Student: The target is the PTS IIA-like nitrogen-regulatory protein from Hyphomicrobiales.

Target sequence: MNISDILTQEHVVIDLGAASKGQLLHRFAESASRSLGIDEGEIFRALSNREKLGSTGIGEGIAIPHAPLRGIAAPFFLFVRLKKPIDFESIDDIPVDIVCFLLTPTEGTATHLNVLAAIARKLRSPETLRSIRAASAPEEVYLALLNEDTEGEKR

Starting minibinder: SKEEEKEEKKIEIWLKLLVFDEKAYPIVKKITKKYLGDEDGSIAAKIVSKVSKALYKYLVSQL

Structure prediction before any mutation:
């Protein structure tokens, strides 16, 4: 699957302020609630319940908080670059400055894993990661996320 | 390249451990709830997280 299938420019935010993982999850839940028309508390609980099982911080300053959510027909994706890195209990213990939120429909477990794989593959690309961290505007991040991974394959 | 293949394996391991966390948590919580009074599952989550981190580090070290 291609990340462009779930990414829109309106869902890229940079230099977001958050003091903690909990505050960030609350801010996302509030934003997603407005977009999806689903109860904010339900979204927050879905994300918190998944994150509690084990941090979604994949290393290199990146986290992909995610949860299944009843009442949506398609994945909901939000990319955030934080103003200041926060502790996310990541697998490598590096504080996180790049957060990709993903809410998925409750059917199709394999679909949710395919989306996570696509996101992780994109964000672990050194060229993409460098572009995201150097970006001065959300549009630059959006374009970096849309780029094909052909440069790694051209070798 | 070998480096791209190694990165791909790390991502695959991480994805499998996400599934491991989801499947292991309810099993561990049954134990910690019964024997330690872990009603909110905080102890179970801590245990599962420690195990998955150790598995990740070990499996990646074998690549």
């Amino acid at each position: 699957m291609n990340i462009s299938d779930i990414l829109t420019q309106e869902h890229v935010v940079i230099d977001l302020g958050a003091a903690s993982k909990g505050q960030l999850l609350h801010r996302f839940a509030e934003s997603a609630s407005r977009s999806l028309g689903i109860d904010e508390g339900e979204i927050f609980r879905a994300l918190s319940n998944r994150e509690k099982l084990g941090s979604t911080g994949i290393g290199e300053g990146i986290a992909i908080p995610h949860a299944p959510l009843r009442g949506i027909a398609a994945p909901f994706f939000l990319f955030v670059r934080l103003k200041k890195p926060i502790d996310f209990e990541s697998i490598d213990d590096i504080p996180v400055d790049i957060v990709c939120f993903l809410l998925t429909p409750t059917e199709g477990t394999a679909t949710h894993l395919n989306v996570l794989a696509a996101i992780a593959r994109k964000l672990r690309s050194p060229e993409t990661l460098r572009s995201i961290r150097a970006a001065s505007a959300p549009e630059e991040v959006y374009l970096a996320l849309l780029n094909e991974d052909t440069e790694g394959e051209k070798r | 390249s070998k480096e791209e293949e190694k990165e791909e394996k790390k991502i695959e391991i991480w994805l499998k451990l996400l599934v491991f966390d989801e499947k292991a948590y309810p099993i561990v919580k049954k134990i910690t709830k019964k024997y330690l009074g872990d009603e909110d599952g905080s102890i179970a989550a801590k245990i599962v997280s420690k195990v998955s981190k150790a598995l990740y580090k070990y499996l990646v070290s074998q690549l």

All structures and outcomes here are computed predictions, untested by experiment.

The first mutant has leucine in place of the binder's Glu7, which forms a salt bridge with target Arg124, and glutamate in place of loop residue Asp40, whose backbone hydrogen-bonds to target Lys52. Does that improve or spoil binding?

Tutor: It is predicted to spoil it badly, leaving no reliable bound arrangement. Leucine cannot form the salt bridge, which may matter, but either mutation could be responsible. The starting sequence remains the working design.

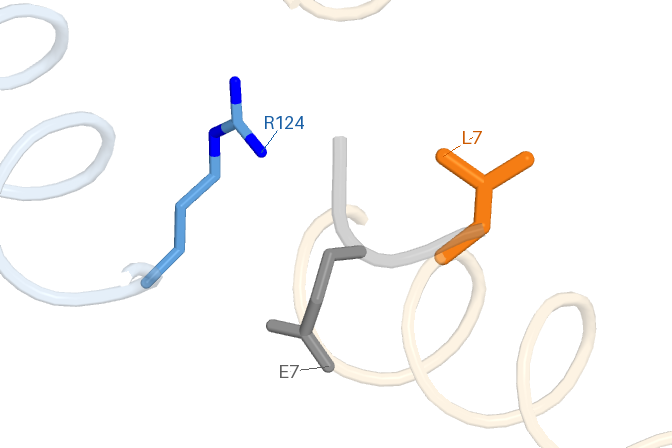
Leucine in place of Glu7 near Arg124, with the old side chain gray, the new one orange and target residues blue. Only one of the repeated predictions is pictured each time, with dashes for its possible hydrogen bonds; a bond that most other predictions lack is treated as absent in the text.

Student: Next come phenylalanine in place of Trp14, which touches target Ile58, Ile64 and Ala120; aspartate in place of Leu18, which rests on target His66; and arginine in place of Lys53, which contacts target Ser90, Ile91 and Asp93. Bad news?

Tutor: No, predicted binding rises, and all three enter the working design. Phe14 keeps only Ile58. Asp18 hydrogen-bonds to His66 and pairs with target Arg50, while Arg53 adds a hydrogen bond to the target's Glu89 backbone. Acid suits that basic patch, though the credit can't be divided.

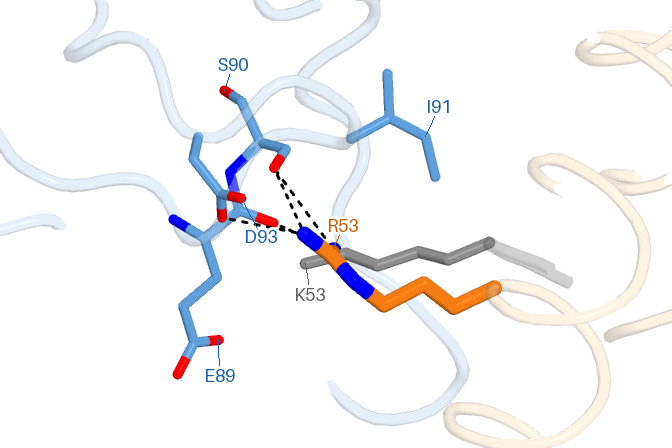
Arginine in place of Lys53, with target Glu89, Ser90, Ile91 and Asp93.

Student: Characterise leucine in place of Tyr25, which lies against target Leu53, together with lysine in place of that new Arg53.

Tutor: Strongly unfavourable in the prediction, with no dependable docking. Losing the ring's cover over Leu53 or arginine's backbone hydrogen bonds could explain it. We keep neither mutation.

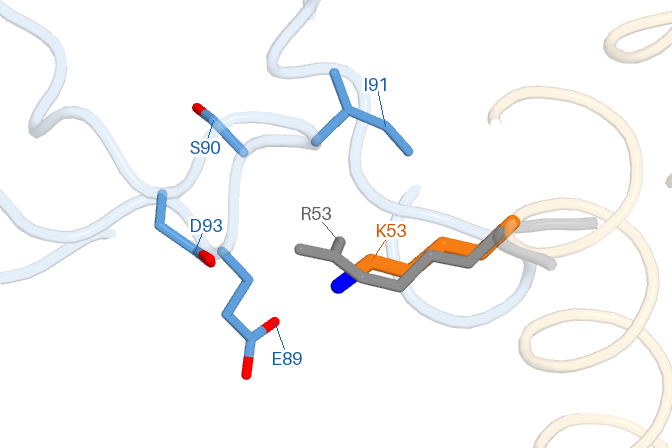
Lysine in place of Arg53, beside target Glu89, Ser90, Ile91 and Asp93.

Student: Do tryptophan in place of Phe14, on target Ile58, and tyrosine in place of Asp18, between target Arg50 and His66, help or hurt?

Tutor: They hurt predicted binding greatly and are dropped. Trp14 adds target Ile91, and Tyr18 hydrogen-bonds to both old partners while reaching target Leu113 and Leu116. But the salt bridge goes, and binder Leu15 leaves Leu116. Two big rings may crowd this face of the first helix.

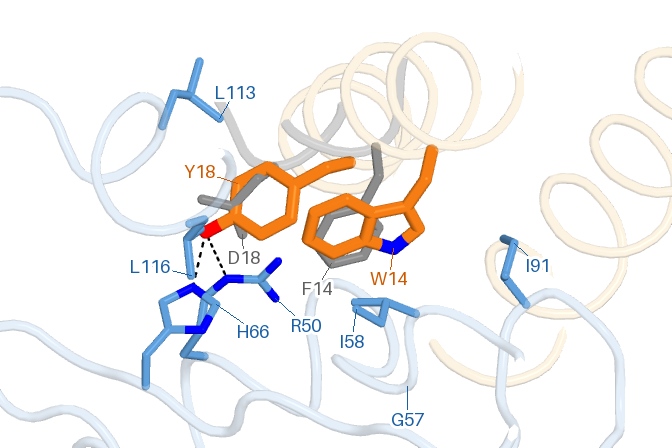
Tyrosine in place of Asp18 and tryptophan in place of Phe14, with target residues including Arg50, Ile58 and His66.

Student: Is there trouble with tyrosine in place of Phe14, on Ile58, plus leucine in place of Val19, on target Leu113?

Tutor: Yes, predicted binding suffers severely, and no convincing complex emerges. A hydroxyl may sit poorly by Ile58, or leucine may fit badly against Leu113. The working design stands.

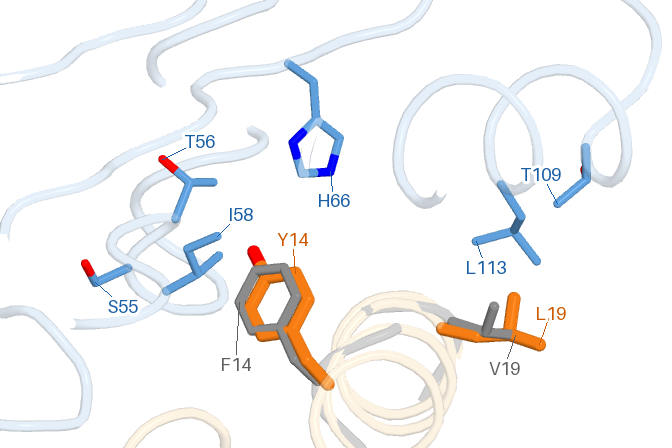
Tyrosine in place of Phe14 and leucine in place of Val19, with target residues including Ile58, His66 and Leu113.

Student: Assess alanine in place of Asp21, which contacts target Arg50 and Leu53, with lysine in place of Arg53, which binds the target's Glu89 to Asp93 loop.

Tutor: Favourable: modelled binding improves, and both are carried forward. Ala21 just grazes Leu53, binder Glu22 loses its bridge to Arg50, and Lys53 keeps Ile91 and Asp93. Those contacts don't explain the gain. Since lysine is acceptable here, suspicion for the earlier collapse shifts to losing Tyr25.

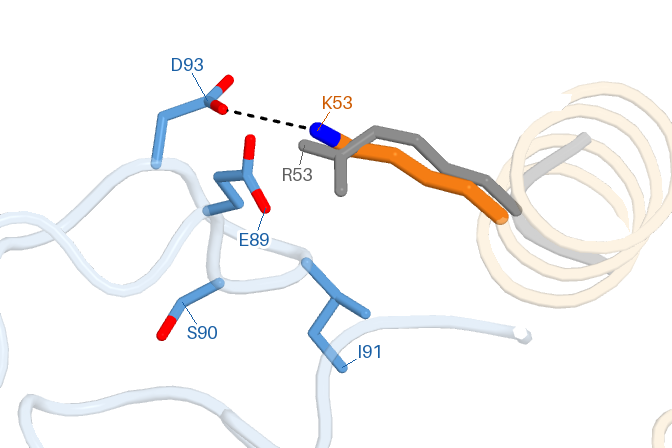
Lysine in place of Arg53, shown with target Glu89, Ser90, Ile91 and Asp93.

Student: Glu4 brushes target Glu151. Does asparagine in place of Glu4 tend to tighten or loosen the binder's hold?

Tutor: It seems to do neither in the prediction. Asn4 has no lasting target contact, so this end of the helix probably contributes little. Glu4 stays.

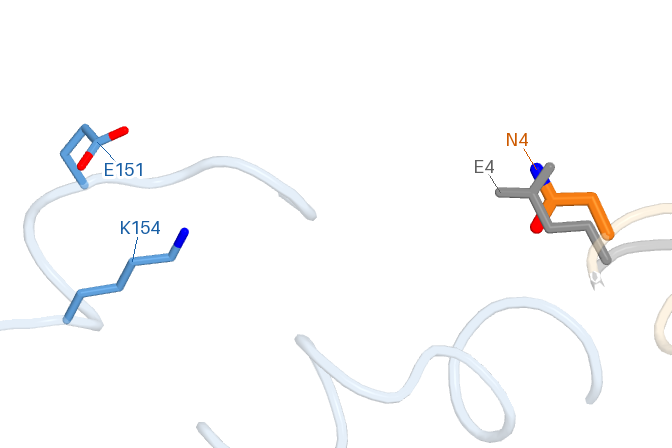
Asparagine in place of Glu4, with target Glu151 and Lys154.

Student: Ser49, in the binder's second helix, lightly touches the target loop from Lys52 to Ser55. Is valine in place of Ser49 harmful?

Tutor: Yes, predicted binding falls sharply, so it is rejected. Val49 presses on Leu53, but binder Asp18 loses its packing on His66, and binder Lys53 its bridge to Asp93. The branched side chain probably needs more room than the loop allows, shifting the binder.

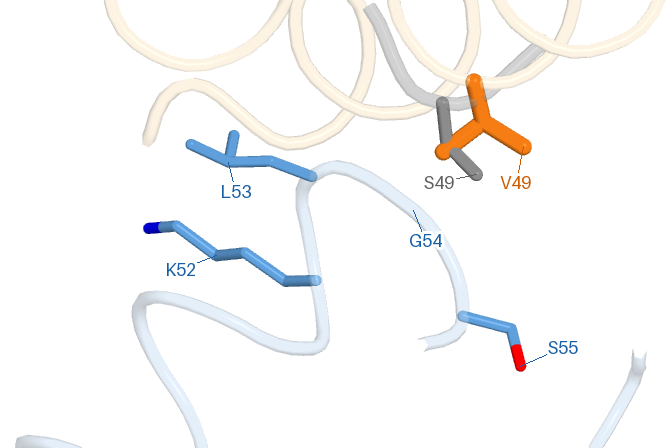
Valine in place of Ser49, by target Lys52, Leu53, Gly54 and Ser55.

Student: Describe the effect of alanine in place of the peripheral Glu4, with threonine in place of Lys53, which contacts target Ile91 and Asp93.

Tutor: Neutral: predicted binding hardly moves, and neither is adopted. Neither new residue holds a target contact, though binder Ser49 settles against Leu53. The Asp93 bridge seems dispensable here.

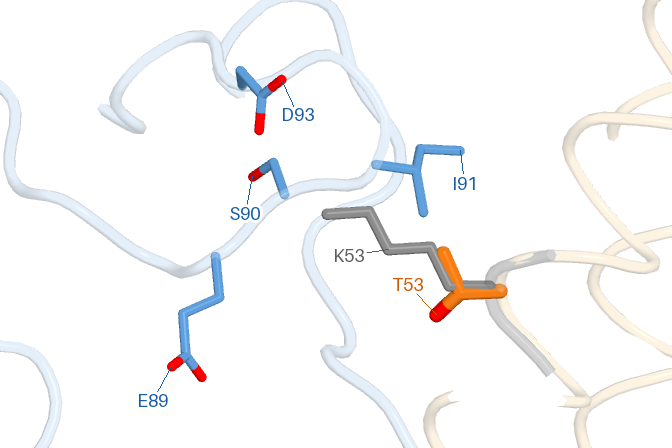
Threonine in place of Lys53, near target Glu89, Ser90, Ile91 and Asp93.

Student: Take glutamine in place of Glu8, which pairs with target Arg121; histidine in place of Lys10, near the like-charged target Arg124; and methionine in place of Phe14, on Ile58. Gain or loss?

Tutor: Apparently neither in the prediction, so the working design holds. Gln8 only skims Arg121, His10 hydrogen-bonds to Arg124, and Met14 touches Ile58 and target Ala120. The new contacts may offset the lost salt bridge.

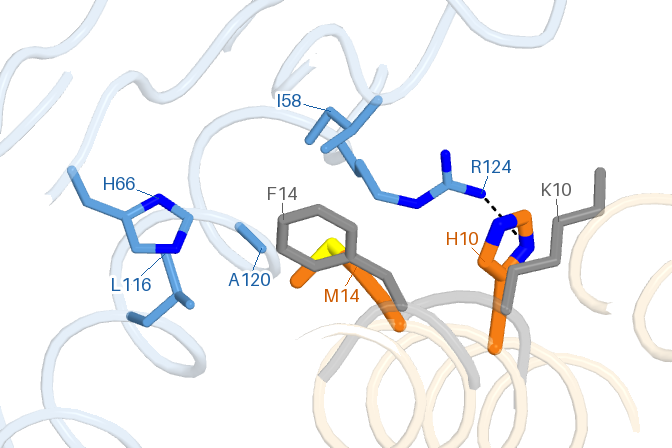
Methionine in place of Phe14 and histidine in place of Lys10, with target residues including Ile58, Ala120 and Arg124.

Student: Now aspartate in place of Glu8, Arg121's partner; glycine in place of Ala45, on target Lys52; and glutamate in place of Lys53, Asp93's partner. Is that a setback?

Tutor: Yes, predicted binding weakens, and all three are discarded. Asp8 seems too short to reach Arg121, while Gly45 and Glu53 scarcely meet the target. Glycine may also loosen the helix, and glutamate may repel Asp93.

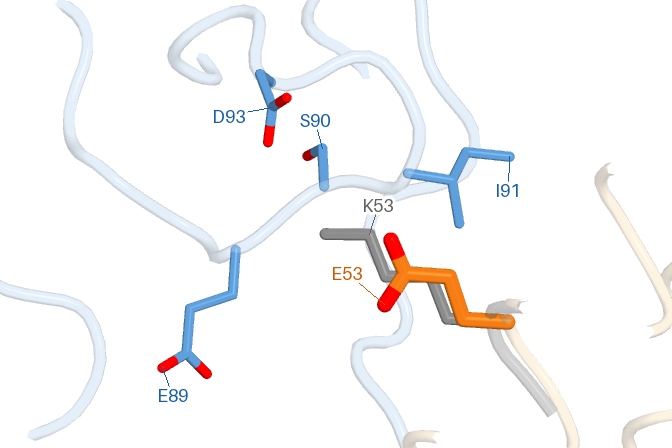
Glutamate in place of Lys53, with target Glu89, Ser90, Ile91 and Asp93.

Student: Evaluate isoleucine in place of Val19, on Leu113; alanine in place of Ser49, beside the target's Leu53 loop; and isoleucine in place of Val51, which has no steady target contact.

Tutor: Neutral in modelled binding, so none is kept. Ile19 still meets Leu113, and Ile51 stays clear of the target. Ala49 nestles against Leu53 and forms a backbone-to-backbone hydrogen bond with it, suggesting that a methyl group fits there.

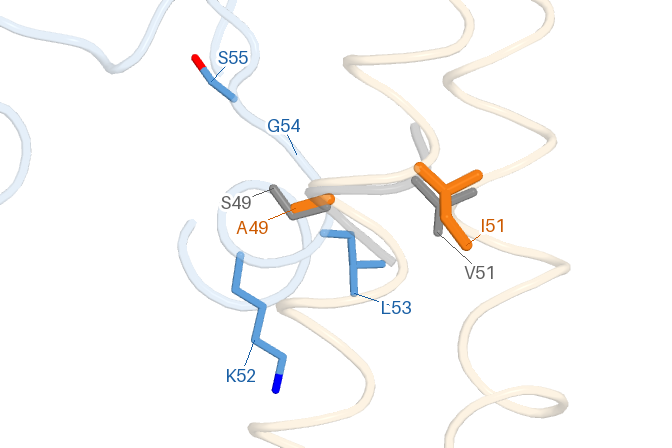
Alanine in place of Ser49 and isoleucine in place of Val51, with target Lys52 through Ser55.

Student: Lys34 also lacks a lasting target contact. Does isoleucine in place of Lys34 strengthen or weaken binding?

Tutor: The prediction shows little change, probably because Ile34 is also away from the interface, although binder Ser49 moves onto Leu53. Lys34 stays.

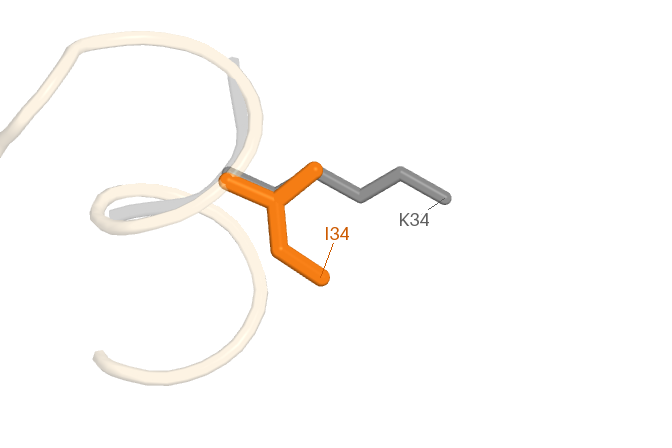
Isoleucine in place of Lys34, with no target residue close enough to draw.

Student: Any harm in glutamine in place of Ala21 and alanine in place of Ser49, both currently just grazing target Leu53?

Tutor: No, predicted binding improves, and both join the working design. Gln21 hydrogen-bonds to Arg50 and to Leu53's backbone, Ala49 makes its own backbone bond, and both lie against Leu53. Binder Lys53 slips off Ile91. Gripping Leu53 from both helices plausibly helps, though neither mutation is tested alone.

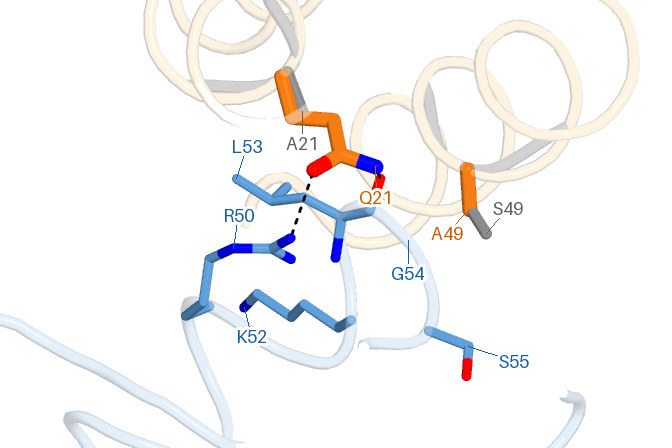
Alanine in place of Ser49 and glutamine in place of Ala21, with target Arg50 and Lys52 through Ser55.

Student: Characterise lysine in place of Glu8, paired with Arg121, along with isoleucine in place of Ala45, resting on Lys52.

Tutor: Unfavourable: predicted binding drops, and we keep neither. Lys8 loses contact, as one would expect of a like charge. Ile45 touches Lys52 and Leu53, but Ala49's backbone bond disappears, so the extra bulk may push that loop away.

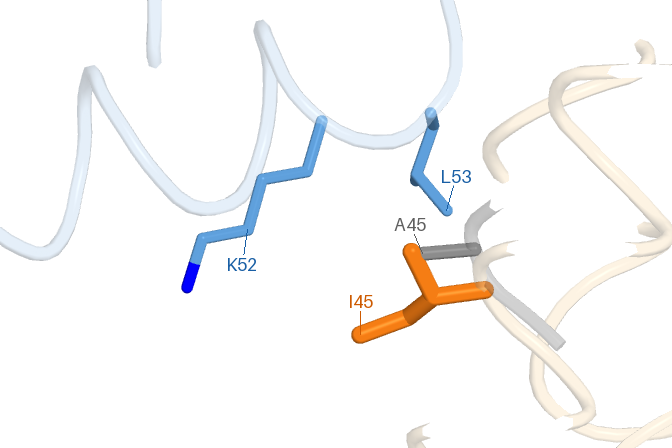
Isoleucine in place of Ala45, against target Lys52 and Leu53.

Student: Does glutamate in place of Tyr56, which leans on target Ile91, improve or spoil binding?

Tutor: It is predicted to improve it, and Glu56 enters the working design. It still contacts Ile91, and binder Lys57 now does too. Removing the ring may let the second helix settle closer.

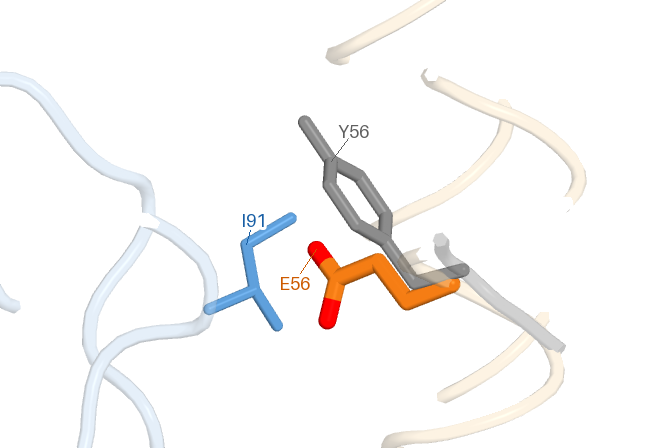
Glutamate in place of Tyr56, beside target Ile91.

Student: Is it bad news to put tryptophan in place of Phe14, on Ile58, and leucine in place of Ala49, backbone-bonded to Leu53?

Tutor: Yes, predicted binding suffers heavily, so both are dropped. Trp14 spreads across target Thr56, Ile58, Ile64, His66 and Leu116, while Leu49 touches Leu53 but loses the hydrogen bond. Crowding at 49 would fit the valine result, though tryptophan may share the blame.

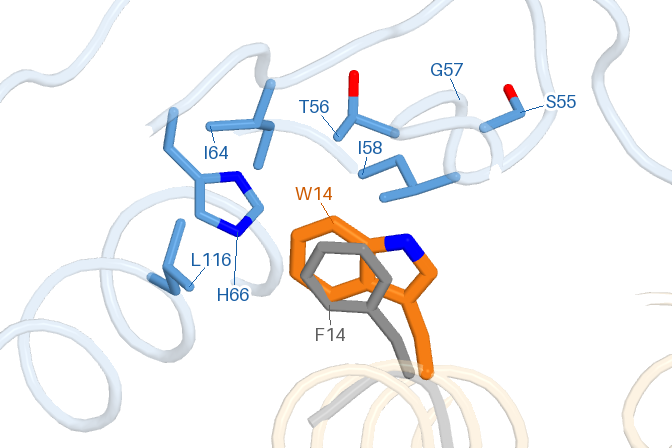
Tryptophan in place of Phe14, with target residues including Thr56, Ile58, Ile64, His66 and Leu116.

Student: Which design is best overall?

Tutor: The one with Phe14, Asp18, Gln21, Ala49 and Glu56. Its predicted binding is far better than the starting design's, and its interface is modelled with confidence.

Final sequence: SKEEEKEEKKIEIFLKLDVFQEKAYPIVKKITKKYLGDEDGSIAAKIVAKVSKALEKYLVSQL

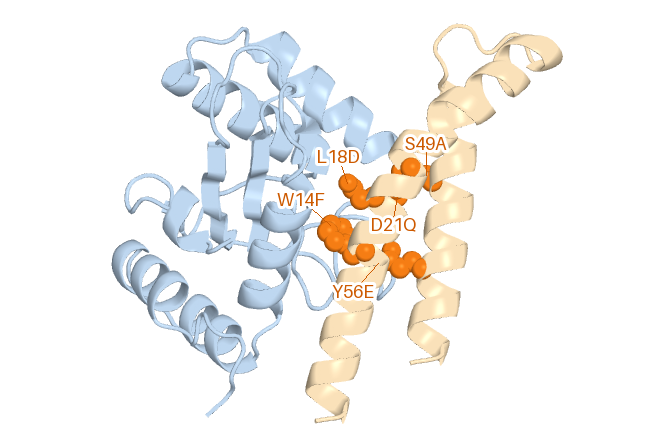
The final complex, with the target pale blue, the binder pale orange and side chains that differ from the start as orange spheres.

Student: So what does this target want from a binder?

Tutor: The predictions favour a first helix with nonpolar Ile11, Leu15 and Val19 along the target helix from Leu113 to Arg124, and Glu7 and Glu8 facing its arginines. They favour a moderately sized hydrophobic residue at binder position 14 against Ile58, and aspartate at 18 for Arg50 and His66.

Target Leu53 is best surrounded by the binder's Gln21, Tyr25, Val48 and a small Ala49, with Ala45 on neighbouring Lys52. Near target Ile91, glutamate beats tyrosine at binder position 56, while 53 tolerates lysine, arginine or threonine.

The predictions argue against bulk at 49 and, less firmly because those mutations come in groups, against larger rings at 14 and 18, replacing Tyr25 or Ala45, and a positive charge at 8. Extra contacts seem to offer little when they displace the hydrogen bonds and salt bridges around them.